Editing a nanobody against a DUF6314 protein

A histidine on one of the target's β-strands stands out at this site, because its backbone pairs directly with the starting nanobody's CDR2. The target is a DUF6314 domain-containing protein from Candidatus Pelagibacteraceae. Structures and outcomes here are predictions, not measurements, so any effect on binding is an informed guess.

Target sequence: MSKIKYLKGNWIVKKTIDKNTSIKGRCFIKNISKHYYELKEDVKTKINNQLILGHQLFKIFELGNDLIFYYSTDQLKNNLLYKFDRKKNCRSFFFCKKDLYIANFKIISNNFFTIYTKIKGPKKNLNIFAKYYRTI

Starting nanobody: QVQLQESGGGLVQPGGSLRLSCIASGRISSIDHVGWFRQVPGKERTFVSGISVSIGMIYYVNSVKGRFTISRDRAKNTVYLQMNSLKPEDTAVYYCAAYDGLVASTYWGQGTQVTVSS

Backbone model:
Amino acid sequence: MSKIKYLKGNWIVKKTIDKNTSIKGRCFIKNISKHYYELKEDVKTKINNQLILGHQLFKIFELGNDLIFYYSTDQLKNNLLYKFDRKKNCRSFFFCKKDLYIANFKIISNNFFTIYTKIKGPKKNLNIFAKYYRTI
Amino acid sequence: QVQLQESGGGLVQPGGSLRLSCIASGRISSIDHVGWFRQVPGKERTFVSGISVSIGMIYYVNSVKGRFTISRDRAKNTVYLQMNSLKPEDTAVYYCAAYDGLVASTYWGQGTQVTVSS
């Protein structure tokens, strides 16, 4: 079974949001303990000629066949973003209130992986395609 | 139909800290982004920091990197801006903002004054 442990290290990330917005940055994946990893991401984009920095921290847990990503913007709570089912082609599929979260995690090689994210609801439709390239 | 109310501004010495709060009410279900802008007299509002509600990505301008931390409490519909290592250049009126992606409109609070002075 492919495991996230082979993805430890430094990465360049390139994201496309709704085919219009490009975001670039760096990502670092480290093992914290058995079955627990952190993914730190620092990105840049331009909006209205202003440089905007972005930061995201994922806490990543392996639980059975699931690979679970949490983020935290609440000081006391982790928020589920992905629950990838490695037996179902690493698909994630769940509802958060009225919004449907769909995602797919593809490990192409030890040096290249992708995450596709779609969030669809009565009042939103967001698509993010993230490509990760290992650096030395 | 989104109401935003800021609090936590005030006068502080350089190097000091403040924590701003913004409580949201009304039709908040279509809000895509929440965050903070600031305005110095005679200039346009400028972005400070924000959160994508759907994916939790945190955004900020370079000038506040490592000094300001945005967070939120979903249960209380509240967004916080922890401002550390404050500089005189941070003096401004700080506005909470919420972007409603359905109607492509931004809602604003009334603002809270932050003054950093020796």

Numbering is sequential along each chain and follows no antibody scheme. The histidine is target His55, in a strand running through Ile52, Leu53, Gly54 and Gln56. Each variant edits the nanobody and is compared with the running best, initially the starting design.

1. The edit p.Gly101His adds a side chain in CDR3, where glycine has no steady target contact. The variant is about level by the score, and the running best stays. Histidine reaches target Lys124, but binder Ile55 loses target Ile128, so gains and losses may cancel.

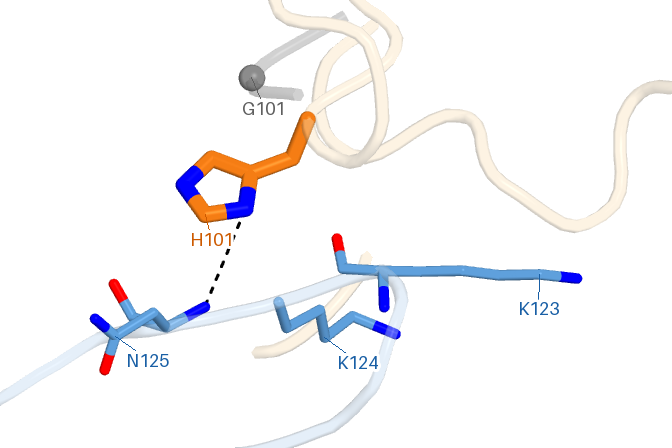
The p.Gly101His edit with target Lys123, Lys124 and Asn125; in close-ups, the old side chain is gray, the new one orange and the target blue. Here and below, any dashes link polar atoms that lie close in one sampled model; only those that persist from model to model count as bonds in the text.

2. In CDR2, p.Ile58Thr replaces an isoleucine that pairs backbones with target His55 and rests against target Thr73. This variant is far superior by the score and becomes the running best. Threonine keeps the pairing and adds a side-chain hydrogen bond to the His55 backbone, plausibly steadying the strand. The pose also shifts: binder Ser54 gives up its bonds to target Tyr101 and Lys124, while binder Ile28 and Ser29 settle along target Lys123 to Asn125.

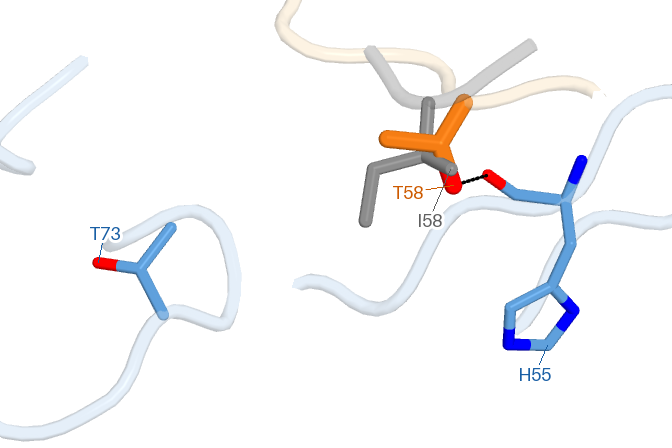
Position 58 in p.Ile58Thr, with target His55 and Thr73.

3. Next door, p.Tyr59Gln removes a ring lying against target Thr45, Ile52, Leu53 and Gly54. By the score, the result is far inferior. No reliable pose emerges, perhaps because a flexible amide cannot cover this largely nonpolar patch.

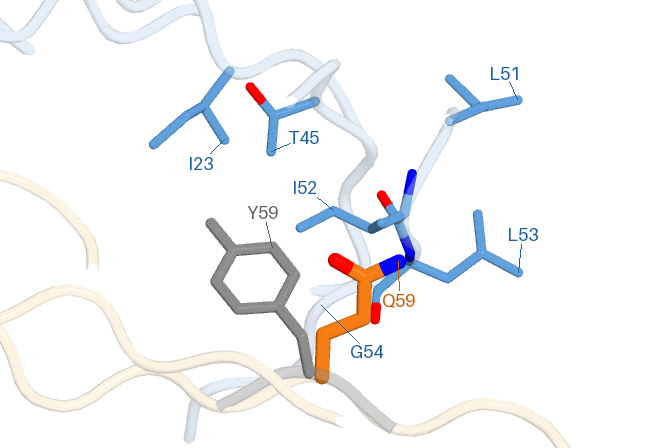
An overlay of p.Tyr59Gln near target Thr45, Ile52, Leu53 and Gly54.

4. The edit p.Ser52Tyr enlarges a CDR2 serine that only grazes target Ile17. It proves far inferior by the score. Tyrosine meets target Leu126, but the pose shifts and binder Ile28 and Ser29 lose their hold on target Lys123 to Asn125. The ring probably needs more room than this pose allows.

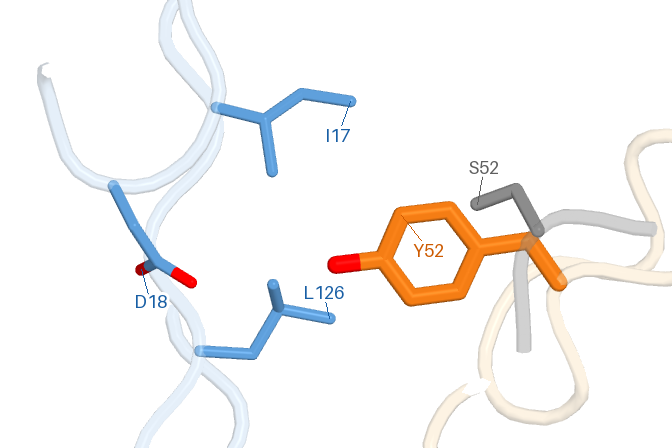
The p.Ser52Tyr edit beside target Ile17, Asp18 and Leu126.

5. With p.Met57Thr, CDR2 loses a long side chain touching target Val43, Gly54, His55 and Gln56. The variant is superior by the score and is carried forward alongside Thr58. The new threonine touches only target Gly54, so contacts alone do not explain the gain. Its β-branched shape may favor the extended backbone needed for strand pairing.

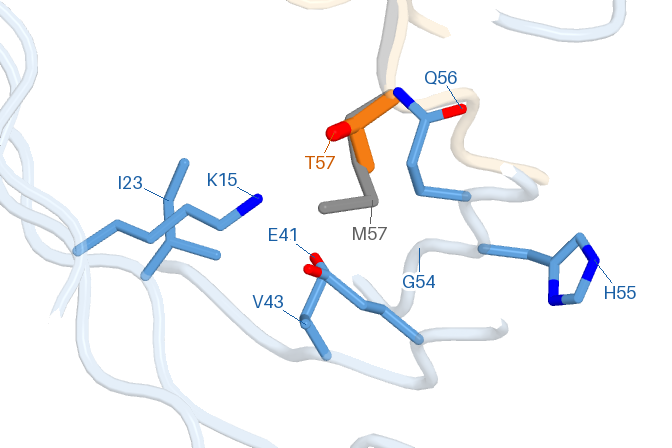
Position 57 in p.Met57Thr, with target Val43, Gly54, His55 and Gln56.

6. The edit p.Thr58Pro changes the residue whose backbone pairs with target His55. The outcome is far inferior by the score. The nanobody adopts a different pose, with no steady contact from proline. Proline lacks a backbone NH and suits strands poorly, which likely breaks the pairing.

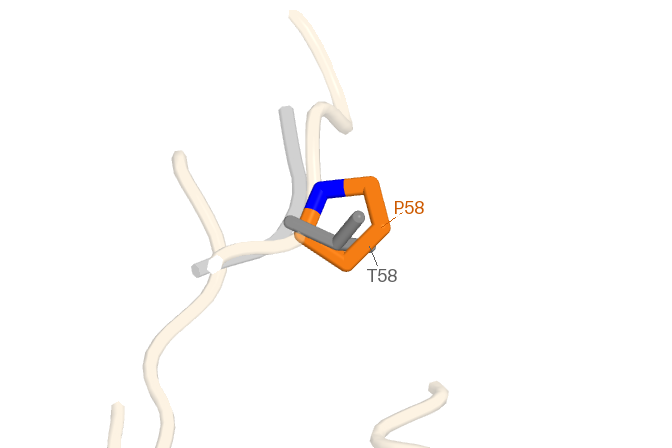
An overlay of p.Thr58Pro, with no target residue close enough to draw.

7. In CDR3, p.Tyr99Asn replaces a ring resting on target Thr21 and Ile47. By the score, this variant is far inferior. Asparagine makes no lasting contact, and the shifted pose separates binder Ile28 and Ser29 from the target while bringing binder Arg27 near the like-charged target Lys123. The ring may help fix the nanobody's orientation.

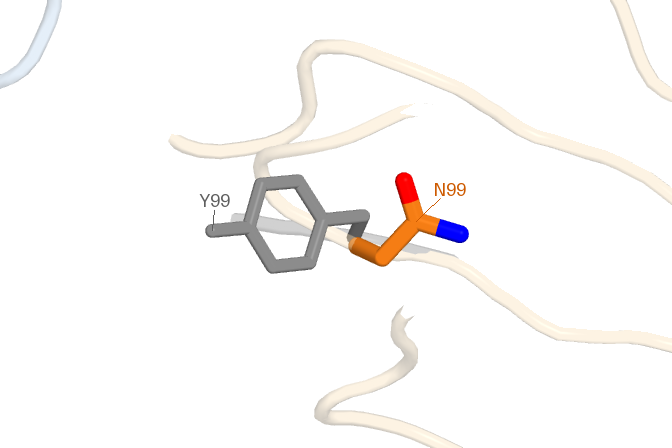
An overlay of p.Tyr99Asn, with no target residue within drawing range.

8. The edit p.Thr58Ile restores the starting residue opposite target His55, the threonine's backbone partner, now with binder Thr57 beside it. The reversion is far inferior by the score. Backbone pairing survives, which suggests that the side chain itself matters. Threonine's smaller size or its hydroxyl could be responsible, although the hydroxyl's bond is not a steady feature once Thr57 is present.

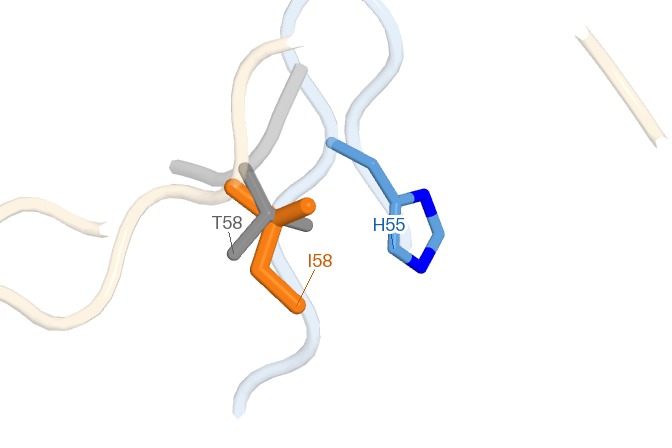
The p.Thr58Ile edit opposite target His55.

9. In CDR2, p.Ser54Arg replaces a serine that lightly brushes target Ile17, Leu81, Tyr101, Ile119, Leu126 and Ile128. This one is far inferior by the score. Arginine lies against target Ile119 and Leu126, while binder Ser29 loses target Lys124 and binder Arg74 loses target Cys96. A bulky positive group probably fits poorly in a hydrophobic hollow bordered by lysines.

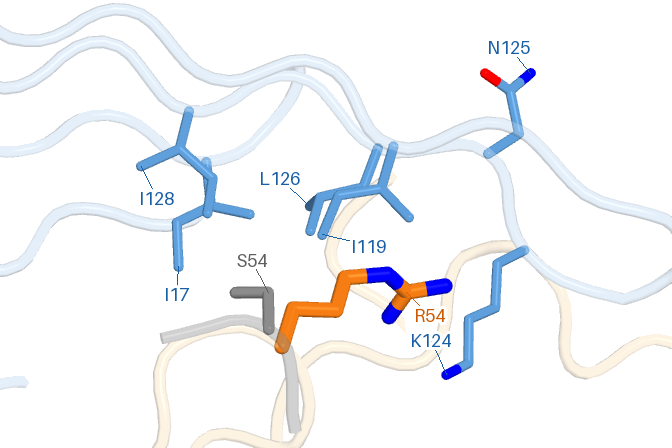
The p.Ser54Arg edit among target Ile17, Ile119, Lys124, Leu126 and Ile128.

10. The edit p.Tyr59Phe removes just the hydroxyl from the ring covering target Thr45 and Ile52 to Gly54. The variant is inferior by the score. Phenylalanine keeps those contacts and adds target Ile23, but binder framework residues Phe37, Arg45 and Phe47 lose target Gln50. The hydroxyl has no evident bonding partner, so its role may be to position the ring.

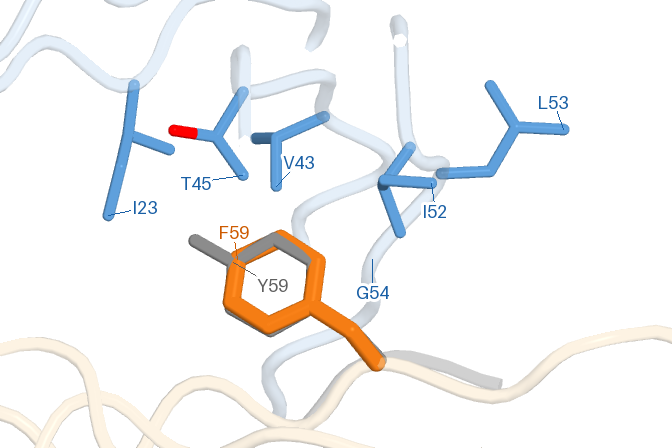
Position 59 in p.Tyr59Phe, with target Ile23, Thr45, Ile52, Leu53 and Gly54.

11. In CDR1, p.Asp32Trp replaces an aspartate tucked against target Ile17 and Leu126. The result is far inferior by the score. Tryptophan ends up on target Ile23, Val43, Ile52 and Gly54 in a different pose, suggesting that the aspartate's spot cannot accommodate it.

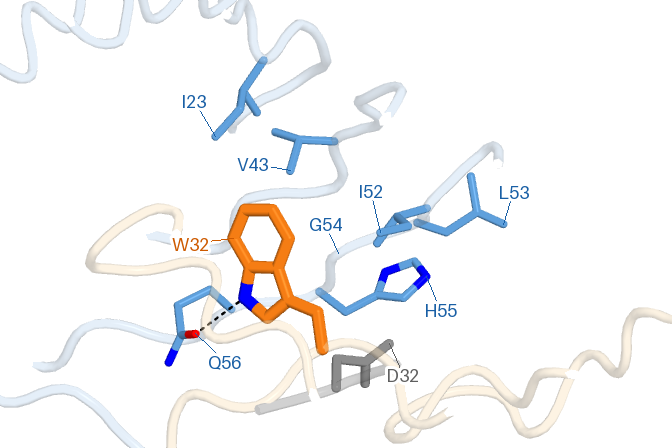
An overlay of p.Asp32Trp near target Ile23, Val43, Ile52 and Gly54.

12. The edit p.Gly56Ser adds a small side chain where CDR2 just skims target Gln56. By the score, it is far inferior. Serine touches target Tyr71, and the contacts offer no clear explanation. The turn may need a backbone shape that glycine adopts most easily.

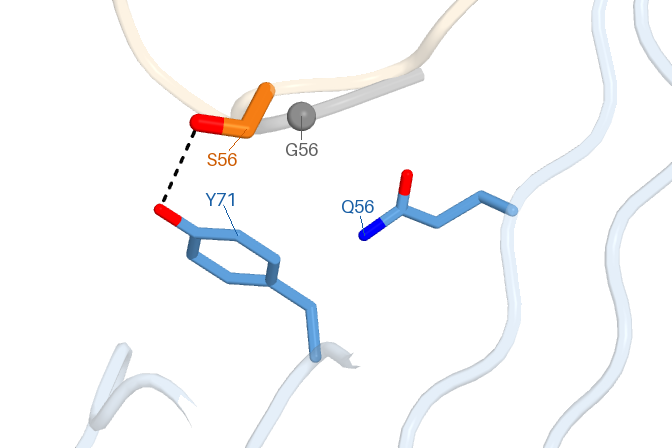
The p.Gly56Ser edit with target Gln56 and Tyr71.

13. With p.Asp32Leu, the CDR1 aspartate touching target Ile17 and Leu126 becomes a nonpolar residue of similar shape. This variant is far inferior by the score, and its placement is uncertain. Since tryptophan also fares poorly, aspartate's compact, polar side chain may support the loop despite its hydrophobic neighbors.

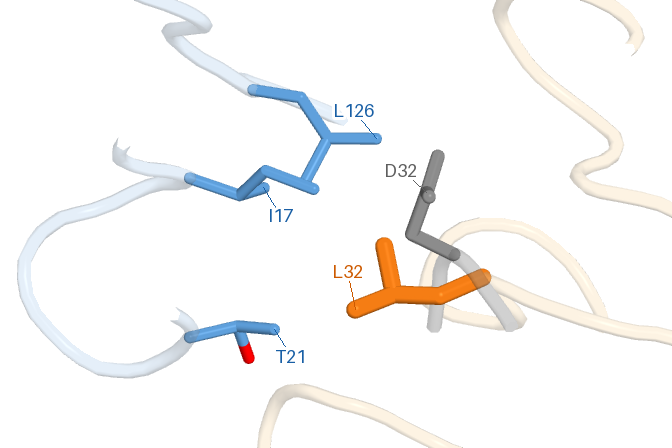
The p.Asp32Leu edit near target Ile17, Thr21 and Leu126.

14. The edit p.Ser54Trp puts a large ring where serine loosely borders the hollow around target Leu81, Ile119 and Ile128. It comes out inferior by the score. Tryptophan contacts those three and target Thr117, but binder Arg74 again loses target Cys96. The setback is milder than arginine's, so hydrophobic bulk seems better tolerated than charged bulk, though serine beats both.

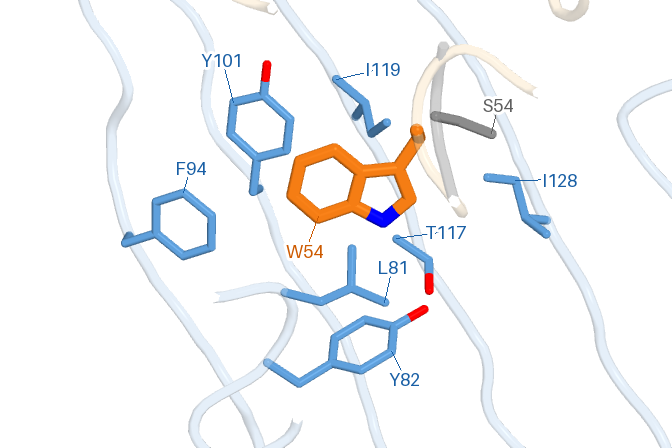
The p.Ser54Trp edit among target Leu81, Thr117, Ile119 and Ile128.

15. In CDR1, p.His33Lys replaces a ring that leans on target Ile47. By the score, the variant is far inferior. Lysine finds no steady partner, and the framework contacts with target Gln50 disappear. A flexible, charged chain probably cannot replace the ring's support on this nonpolar spot.

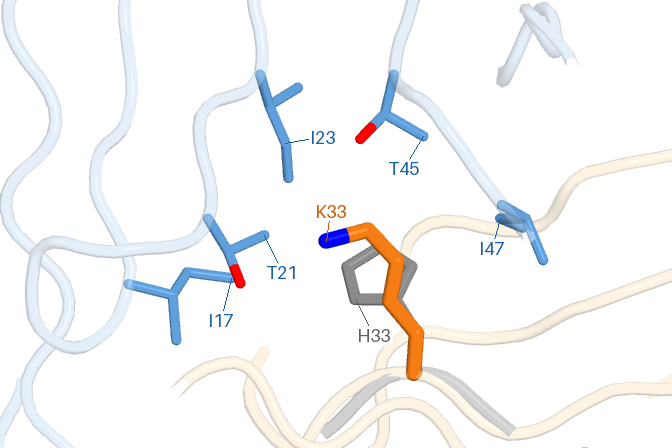
Position 33 in p.His33Lys, with target Thr21, Ile23, Thr45 and Ile47.

16. The edit p.Tyr59Arg puts a positive charge in place of the ring on target Thr45 and Ile52 to Gly54. This variant is far inferior by the score. The pose is different, with arginine hydrogen bonding to the backbone of target Leu51. Together with glutamine and phenylalanine, it suggests that the ring matters most and the hydroxyl adds something further.

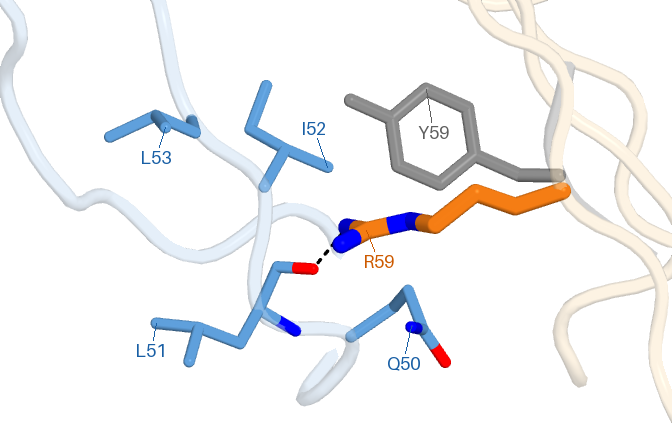
An overlay of p.Tyr59Arg near target Gln50, Leu51, Ile52 and Leu53.

17. In CDR1, p.Ser30Pro replaces a serine in slight contact with target Asp18, Asn125 and Leu126. The outcome is far inferior by the score. Proline rests on target Asp18, but binder Ser29 trades its backbone pairing with target Asn125 for a side-chain bond, and binder Phe37 and Arg45 lose target Gln50. Proline's rigidity likely distorts the loop.

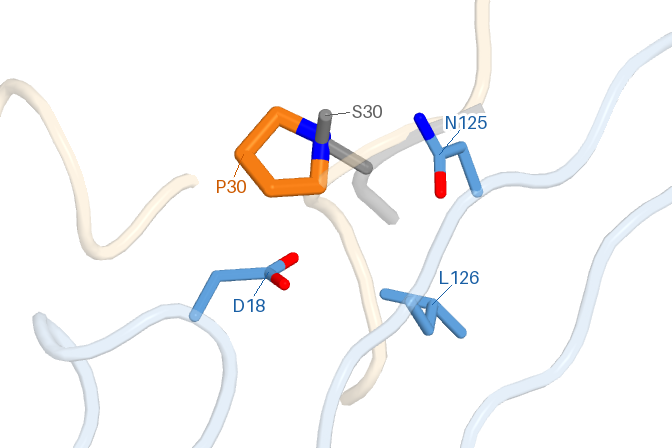
The p.Ser30Pro edit with target Asp18, Asn125 and Leu126.

The overall best design carries p.Met57Thr/p.Ile58Thr. It is far superior to the start by the score, and its interface is predicted with confidence.

Final nanobody: QVQLQESGGGLVQPGGSLRLSCIASGRISSIDHVGWFRQVPGKERTFVSGISVSIGTTYYVNSVKGRFTISRDRAKNTVYLQMNSLKPEDTAVYYCAAYDGLVASTYWGQGTQVTVSS

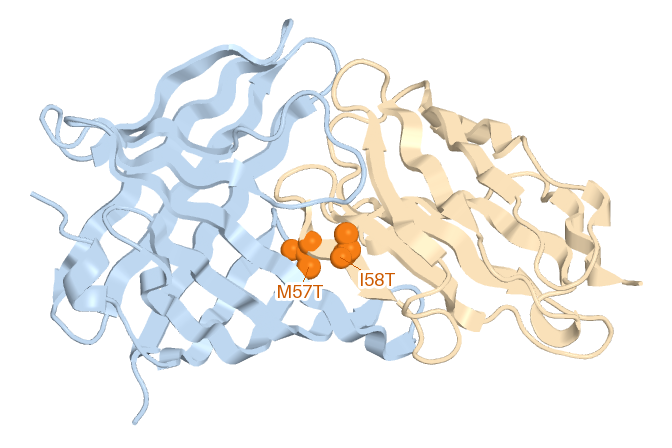
The final complex, with the target pale blue, the nanobody pale orange and the side chains of p.Met57Thr/p.Ile58Thr as orange spheres.

The predictions favor a binder that pairs backbones with this target at His55 and Asn125, here through binder Thr58 and Ser29. Threonine is the preferred side chain among those tried at binder positions 57 and 58. Rings suit the nearby surface: binder Tyr59 over target Thr45 and Ile52 to Gly54, and binder His33 and Tyr99 against target Ile47. The modelled interface also includes framework contacts with target Gln50, binder Arg74 bonded to target Tyr101, and CDR3 backbone bonds to target Asn20, though the edits do not establish their separate worth.

The predictions also favor keeping binder Ser52, Ser54 and Gly56 small and retaining Asp32. They argue against proline at binder positions 30 and 58, flexible polar or charged replacements for the rings, and bulk added simply to fill hydrophobic space, since new contacts often come with losses elsewhere.